Biochemist: The target is a ricin B lectin domain-containing protein from Thermomonosporaceae: MTLSRSARRAAALALATGTALTLAPLTAAHADGPAAIAAASRKTSVNKTANGTNAKGWIGWHDGWTSDKAEWNLTIRDTQAGRWCAQARIIIDRPGNDIEYTSKKVCGKNKTYTWKHTSGGVAFLRGVKVHLCKNLPVSNSYQSCTRVQYIKNPYYEY

The starting minibinder is: MTTEELIAELKAIAKKYEGSPDAAAAAELIALIRRIILKLERGDGPPPTDADREEMIAKMKEVAEQNGLPFDEEEIRRRIR

Modelled complex:
């Protein structure tokens, strides 16, 4: 379900029916149950491979009055046999210091991990950098990372 | 108040901080206010509700306090009610 911020705001004016367990009045478009949470919008597909790591899925956005969020649903796959693990990083591009999110490691050819995350609010979220890395199973060091995609926040119009 | 009036008030607030002797400390707050103005100028949806305006005030207050800036919450609320 994807609702614009304006449509979500209008629905939320009724205090979103109060509780998560209520069976609020249902309609044919009943994605507006109690305390409906807006889905990420304006999703960009991701399907990139580098450093023995494939990431496939999407990155989308939440538009707010004072801040935006990035949300992603990425399946991370180790594409190679050997001692290296697959790993992905999502880097929030903003003025000042970037904010980094790192996936868990995926170790074993064709093993996968589905990484679902929503960032915190960022007032000036320019976009996100998608990095694909290889790393050792028990190391905190990154052996090699490549930026495979940059996705501009479509709500960033400064 | 109309959306145009709200935009005008927010511009005036930003300009007041731009003229302050601590403009570097105000940069984050000014940028936040300008973000809100840009979203209002786009006009993609219904006007901000009372709750939306309180969110704007709360965030402006938070940013002002984090940067050591004066923030008269009641005056700001009166201006953008």
């Amino acid at each position: 379900m994807t609702l614009s911020r304006s449509a979500r705001r209008a629905a939320a004016l009724a205090l979103a029916t109060g509780t998560a367990l209520t069976l609020a009045p249902l309609t044919a478009a009943h994605a507006d149950g109690p305390a409906a949470i807006a889905a990420a919008s304006r999703k960009t597909s991701v399907n990139k491979t580098a450093n023995g790591t494939n990431a496939k899925g999407w990155i989308g956005w939440h538009d707010g009055w004072t801040s935006d969020k990035a949300e992603w649903n990425l399946t991370i796959r180790d594409t190679q046999a050997g001692r290296w693990c697959a790993q992905a990083r999502i880097i929030i591009d903003r003025p000042g210091n970037d904010i980094e999110y790192t996936s868990k490691k995926v170790c074993g050819k064709n093993k996968t991990y589905t990484w679902k995350h929503t960032s915190g609010g960022v007032a000036f979220l320019r976009g996100v950098k998608v990095h694909l890395c290889k790393n050792l199973p028990v190391s905190n060091s990154y052996q090699s990372c490549t930026r495979v995609q940059y996705i501009k926040n479509p709500y960033y119009e400064y | 108040m109309t959306t145009e009036e709200l935009i005008a008030e927010l511009k005036a607030i930003a300009k007041k901080y731009e003229g302050s002797p601590d403009a570097a400390a105000a940069a984050e707050l000014i940028a936040l206010i300008r973000r809100i103005i840009l979203k209002l100028e786009r006009g993609d949806g219904p006007p901000p509700t009372d709750a939306d305006r309180e969110e704007m005030i709360a965030k402006m207050k938070e940013v002002a306090e984090q940067n050591g800036l004066p923030f008269d919450e009641e005056e700001i609320r009166r201006r953008i009610r």

Structural biologist: Every structure and binding outcome here is a computed prediction, and none comes from an experiment.

Biochemist: What does L32E/E55Q do to the binder?

Structural biologist: Predicted binding is greatly reduced. In the starting design, our template, L32 on helix 2 and E55 on helix 3 both rest against target T66, and E55 hydrogen-bonds to it. A charge at 32 may spoil that packing, but the candidate has no reliable pose to inspect.

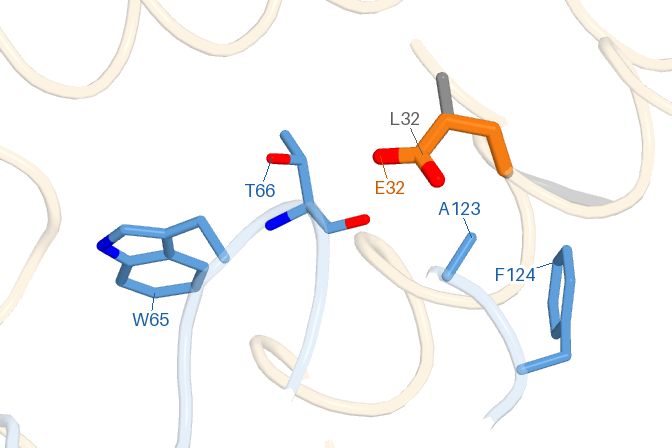
L32E is overlaid on the template's pose near target T66 and F124, with the old side chain gray, the new one orange and target residues blue. These views use one predicted model apiece and draw its polar contacts as dashes; only those that persist from model to model count as bonds in the text.

Biochemist: How about R35K/K39A?

Structural biologist: It is far less likely to bind, by the model, and cannot be placed confidently. On helix 2, binder R35 pairs with target D68 and hydrogen-bonds to Y158 and the backbone of G64, W65, S67 and A123. Lysine probably cannot reproduce that network, while alanine forfeits K39's salt bridge to target D63.

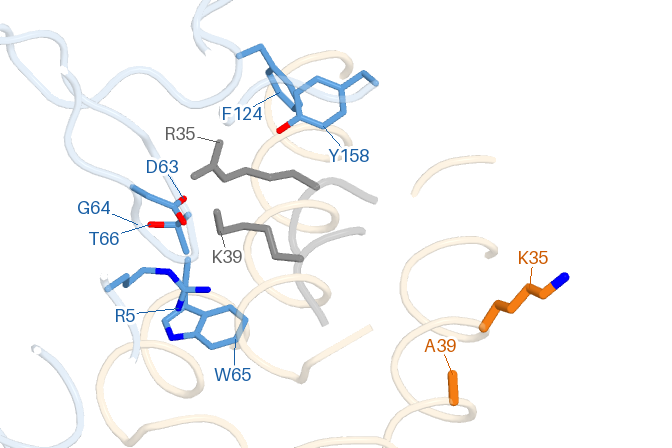
R35K/K39A is overlaid on the template's pose near target D63, W65 and Y158.

Biochemist: And L38M/D52L?

Structural biologist: That underperforms badly in silico. Binder L38, on helix 2, leans on target Y158, and D52, on helix 3, hydrogen-bonds to target W65. A leucine side chain cannot make that bond, though without a dependable pose either edit could be responsible.

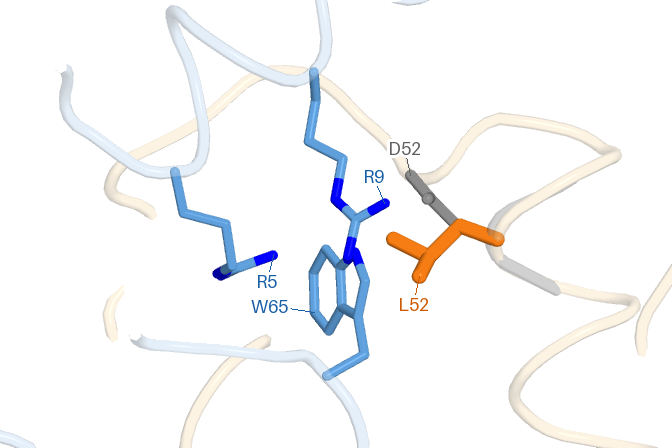
D52L is overlaid on the template's pose near target W65.

Biochemist: What happens with T49S/D52G?

Structural biologist: It is predicted to bind much worse, with no clear placement. Binder loop residue T49 has no steady target contact, so I suspect D52G, which removes the side chain bonding to target W65 and may loosen helix 3.

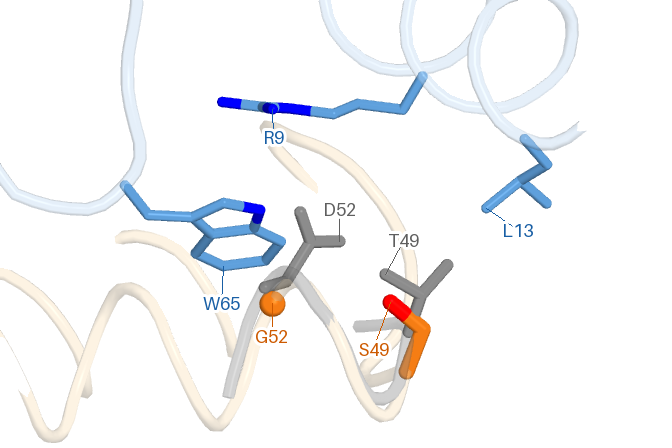
T49S/D52G is overlaid on the template's pose near target R9, L13 and W65.

Biochemist: What about A31S/D52T?

Structural biologist: Predicted binding is reduced. Binder S31, on helix 2, touches target F124 as alanine does. Binder T52 still meets target W65 but lacks the hydrogen bond, a plausible cost. The pose also shifts, and binder E55 stops packing against target T66.

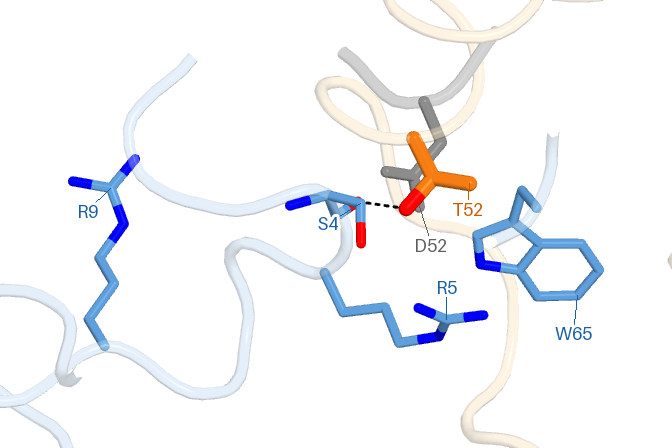
D52T is shown with target R5, R9 and W65.

Biochemist: How does L38F/D52G fare?

Structural biologist: The model finds it much less likely to bind and leaves its position uncertain. Phenylalanine could in principle replace leucine against target Y158, but glycine again gives up the side-chain bond to target W65.

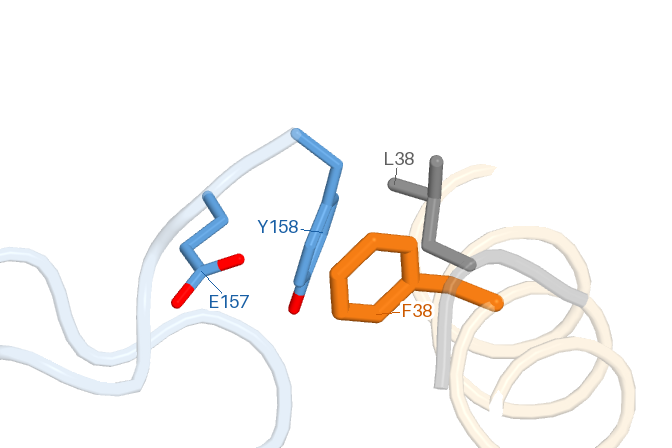
L38F is shown with target E157 and Y158.

Biochemist: And P48A/E55R?

Structural biologist: Predicted binding is sharply reduced, and no trustworthy pose emerges. Binder P48 sits in the loop between helices 2 and 3, against target W65. Alanine may relax that loop, while arginine reverses the charge of a residue that hydrogen-bonds to target T66.

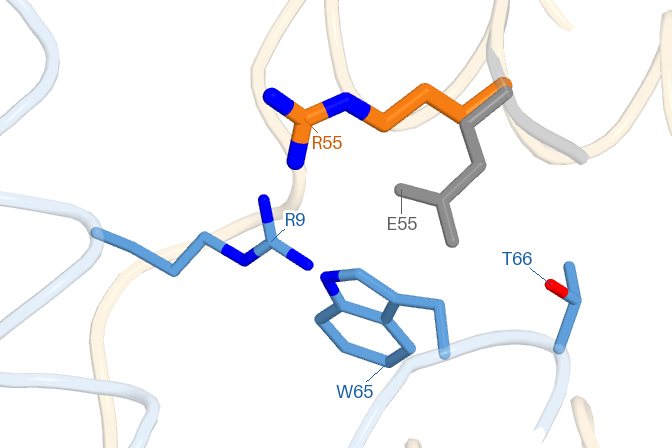
E55R is overlaid on the template's pose near target R9, W65 and T66.

Biochemist: What comes of D44Y/M56T?

Structural biologist: It underperforms in silico. The pose shifts, and neither residue at binder loop position 44 holds a steady contact. On helix 3, M56's packing against target W65 gives way to a hydrogen bond from T56, suggesting that nonpolar bulk is worth more there.

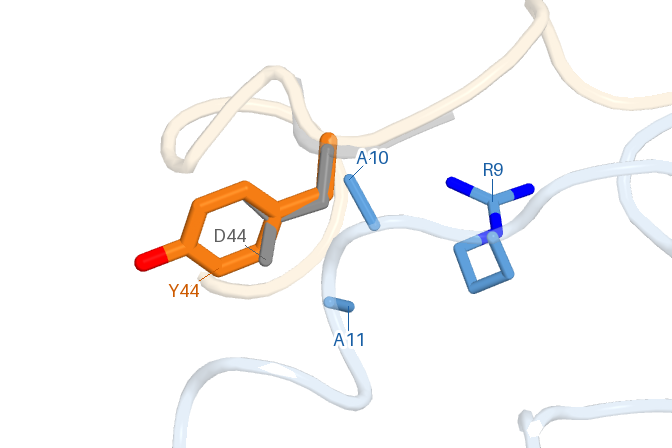
D44Y is shown near target R9, A10 and A11, with the template overlaid on the new pose.

Biochemist: What about L32M/L40S?

Structural biologist: This candidate is predicted to bind worse. It adopts a different pose, where binder M32 keeps target T66 and adds F124, and S40 on helix 2 touches target W65 as leucine does. Those contacts don't explain the loss, though serine probably covers the ring less well.

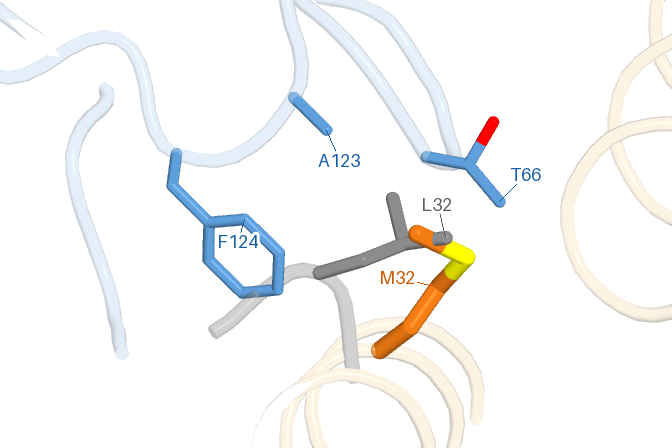
L32M is shown near target T66 and F124, with the template overlaid on the new pose.

Biochemist: And R35Y/K39Q?

Structural biologist: Binding is far less likely, by the model, which offers no convincing pose. The edits remove the positive charges that pair with target D68 and D63, and tyrosine is unlikely to match arginine's spread of backbone hydrogen bonds.

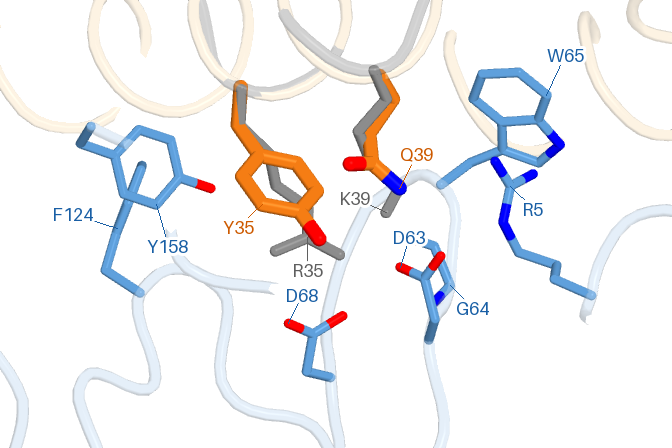
R35Y/K39Q is overlaid on the template's pose near target D63, D68 and Y158.

Biochemist: How does L32K/R35V do?

Structural biologist: It underperforms severely in silico, with its placement unresolved. Valine cannot supply arginine's polar network, and lysine puts a charge where leucine meets target T66. Either could hurt.

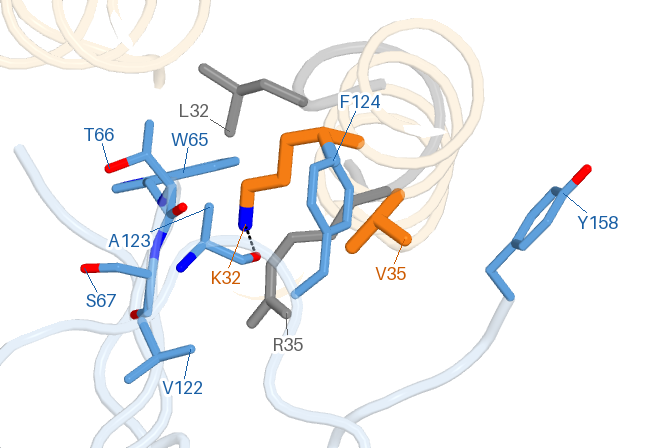
L32K/R35V is shown with target T66, S67 and F124.

Biochemist: What about A31Q/D52G?

Structural biologist: It is predicted to bind far worse and settles into no reliable pose. Glutamine may crowd target F124 where alanine fits, and glycine once more removes the side-chain bond to target W65. The starting design is still the template.

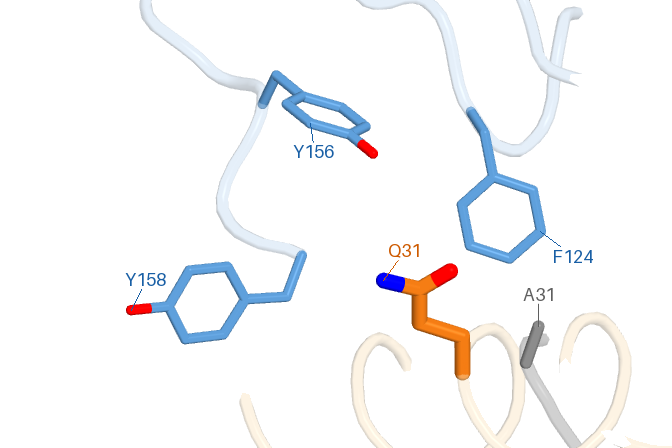
A31Q is shown with target F124, Y156 and Y158.

Biochemist: What happens with G45F/M56F?

Structural biologist: Predicted binding is improved. Binder loop residue G45 has no steady contact, whereas F45 lies against target D63, G64 and W65. Binder F56 keeps methionine's contact with W65, so the new rings may enclose that tryptophan better, though neither earns sole credit. As the pose shifts, binder R35 gains a salt bridge to target D63 and packing against W65, while binder D44 comes close to D63's like charge. This becomes the template.

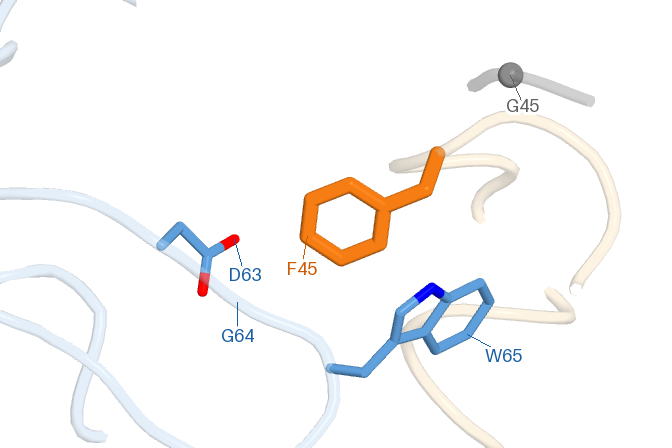
G45F is shown near target D63, G64 and W65, with the previous template overlaid on the new pose.

Biochemist: And L38R/D50E?

Structural biologist: That outperforms the template in silico. Binder L38 only grazes target E157 in the template, whereas R38 forms a salt bridge with it, and binder R35 gains a hydrogen bond to target Y158. Neither acid at position 50, on helix 3, holds a steady contact, so the new charge pair is a plausible cause, though the edits come together. Both are carried forward.

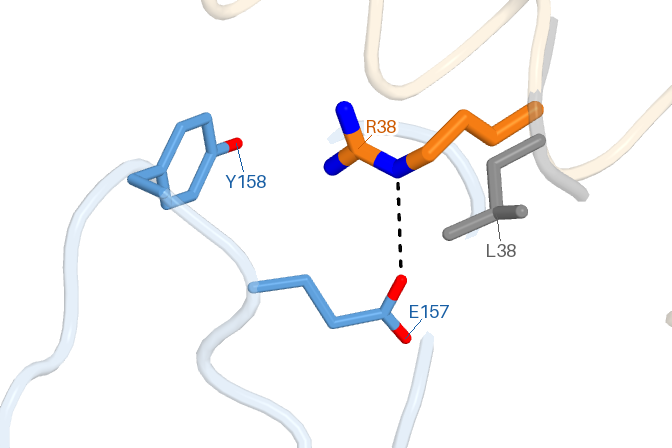
L38R is shown with target E157 and Y158.

Biochemist: How does E28W/N67Y fare?

Structural biologist: It is more likely to bind, by the model. On helix 2, binder E28 rests against target F124, while W28 covers both F124 and P95. On helix 3, binder N67 has no steady contact, Y67 just brushes target P95, and binder V63 now meets target F124. Aromatic side chains probably suit this nonpolar patch better, and the pair joins the template.

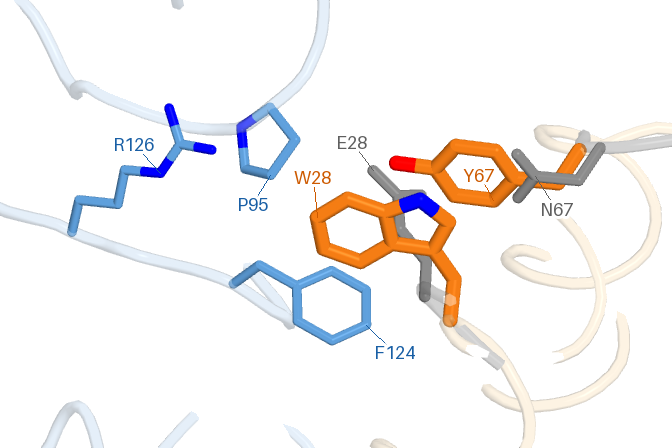
E28W/N67Y is shown with target P95, F124 and R126.

Biochemist: What comes of E55T/F56T?

Structural biologist: Predicted binding is greatly reduced. Binder T55 scarcely reaches target T66, giving up glutamate's hydrogen bond, and T56 keeps phenylalanine's contact with T66 but loses target W65. Binder K39 gains a hydrogen bond to the backbone of target G64, but binder R35 loses its bonds to the W65 and S67 backbone and its packing against T66. The threonines seem too short to support this target loop.

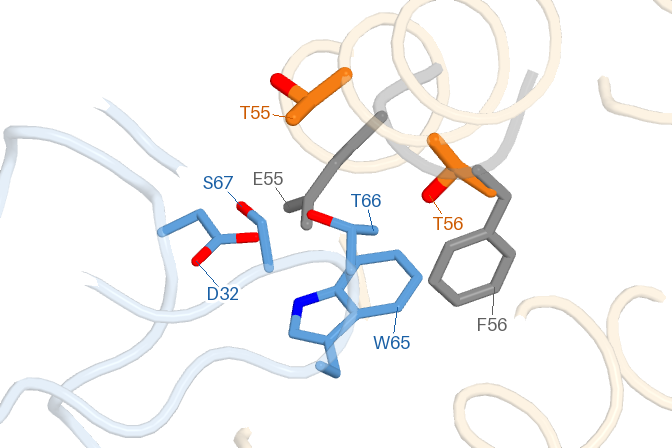
E55T/F56T is shown with target W65, T66 and S67.

Biochemist: Which design comes out best overall?

Structural biologist: The one carrying E28W/L38R/G45F/D50E/M56F/N67Y, which has a confidently modelled interface and is predicted to bind far better than the start: MTTEELIAELKAIAKKYEGSPDAAAAAWLIALIRRIIRKLERGDFPPPTEADREEFIAKMKEVAEQYGLPFDEEEIRRRIR

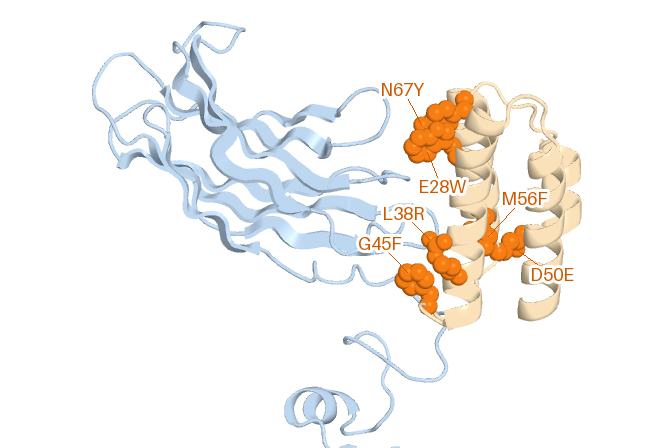
The final complex is shown with the target pale blue, the binder pale orange and the side chains that differ from the start as orange spheres.

Biochemist: So what does this target want from a binder?

Structural biologist: The predictions favor a grip on the target loop from G64 to S67, centered on an arginine at binder position 35 that bonds to the backbone and pairs with target D63 and D68. They also favor positive charges nearby, with binder K39 facing target D63, and binder R38 and R42 facing target E157.

In the best model, target W65 is surrounded by the binder's nonpolar L40, F45, P48 and F56, with a hydrogen bond to binder D52. Target T66 gets packing from binder L32 and a hydrogen bond from binder E55, and a large aromatic at binder position 28 covers target P95 and F124.

The predictions argue against replacing binder R35, K39, D52 or E55, putting a charge at 32, or placing small polar residues at 40 or 56. Since every candidate pairs two edits, each of these single-position preferences is an inference.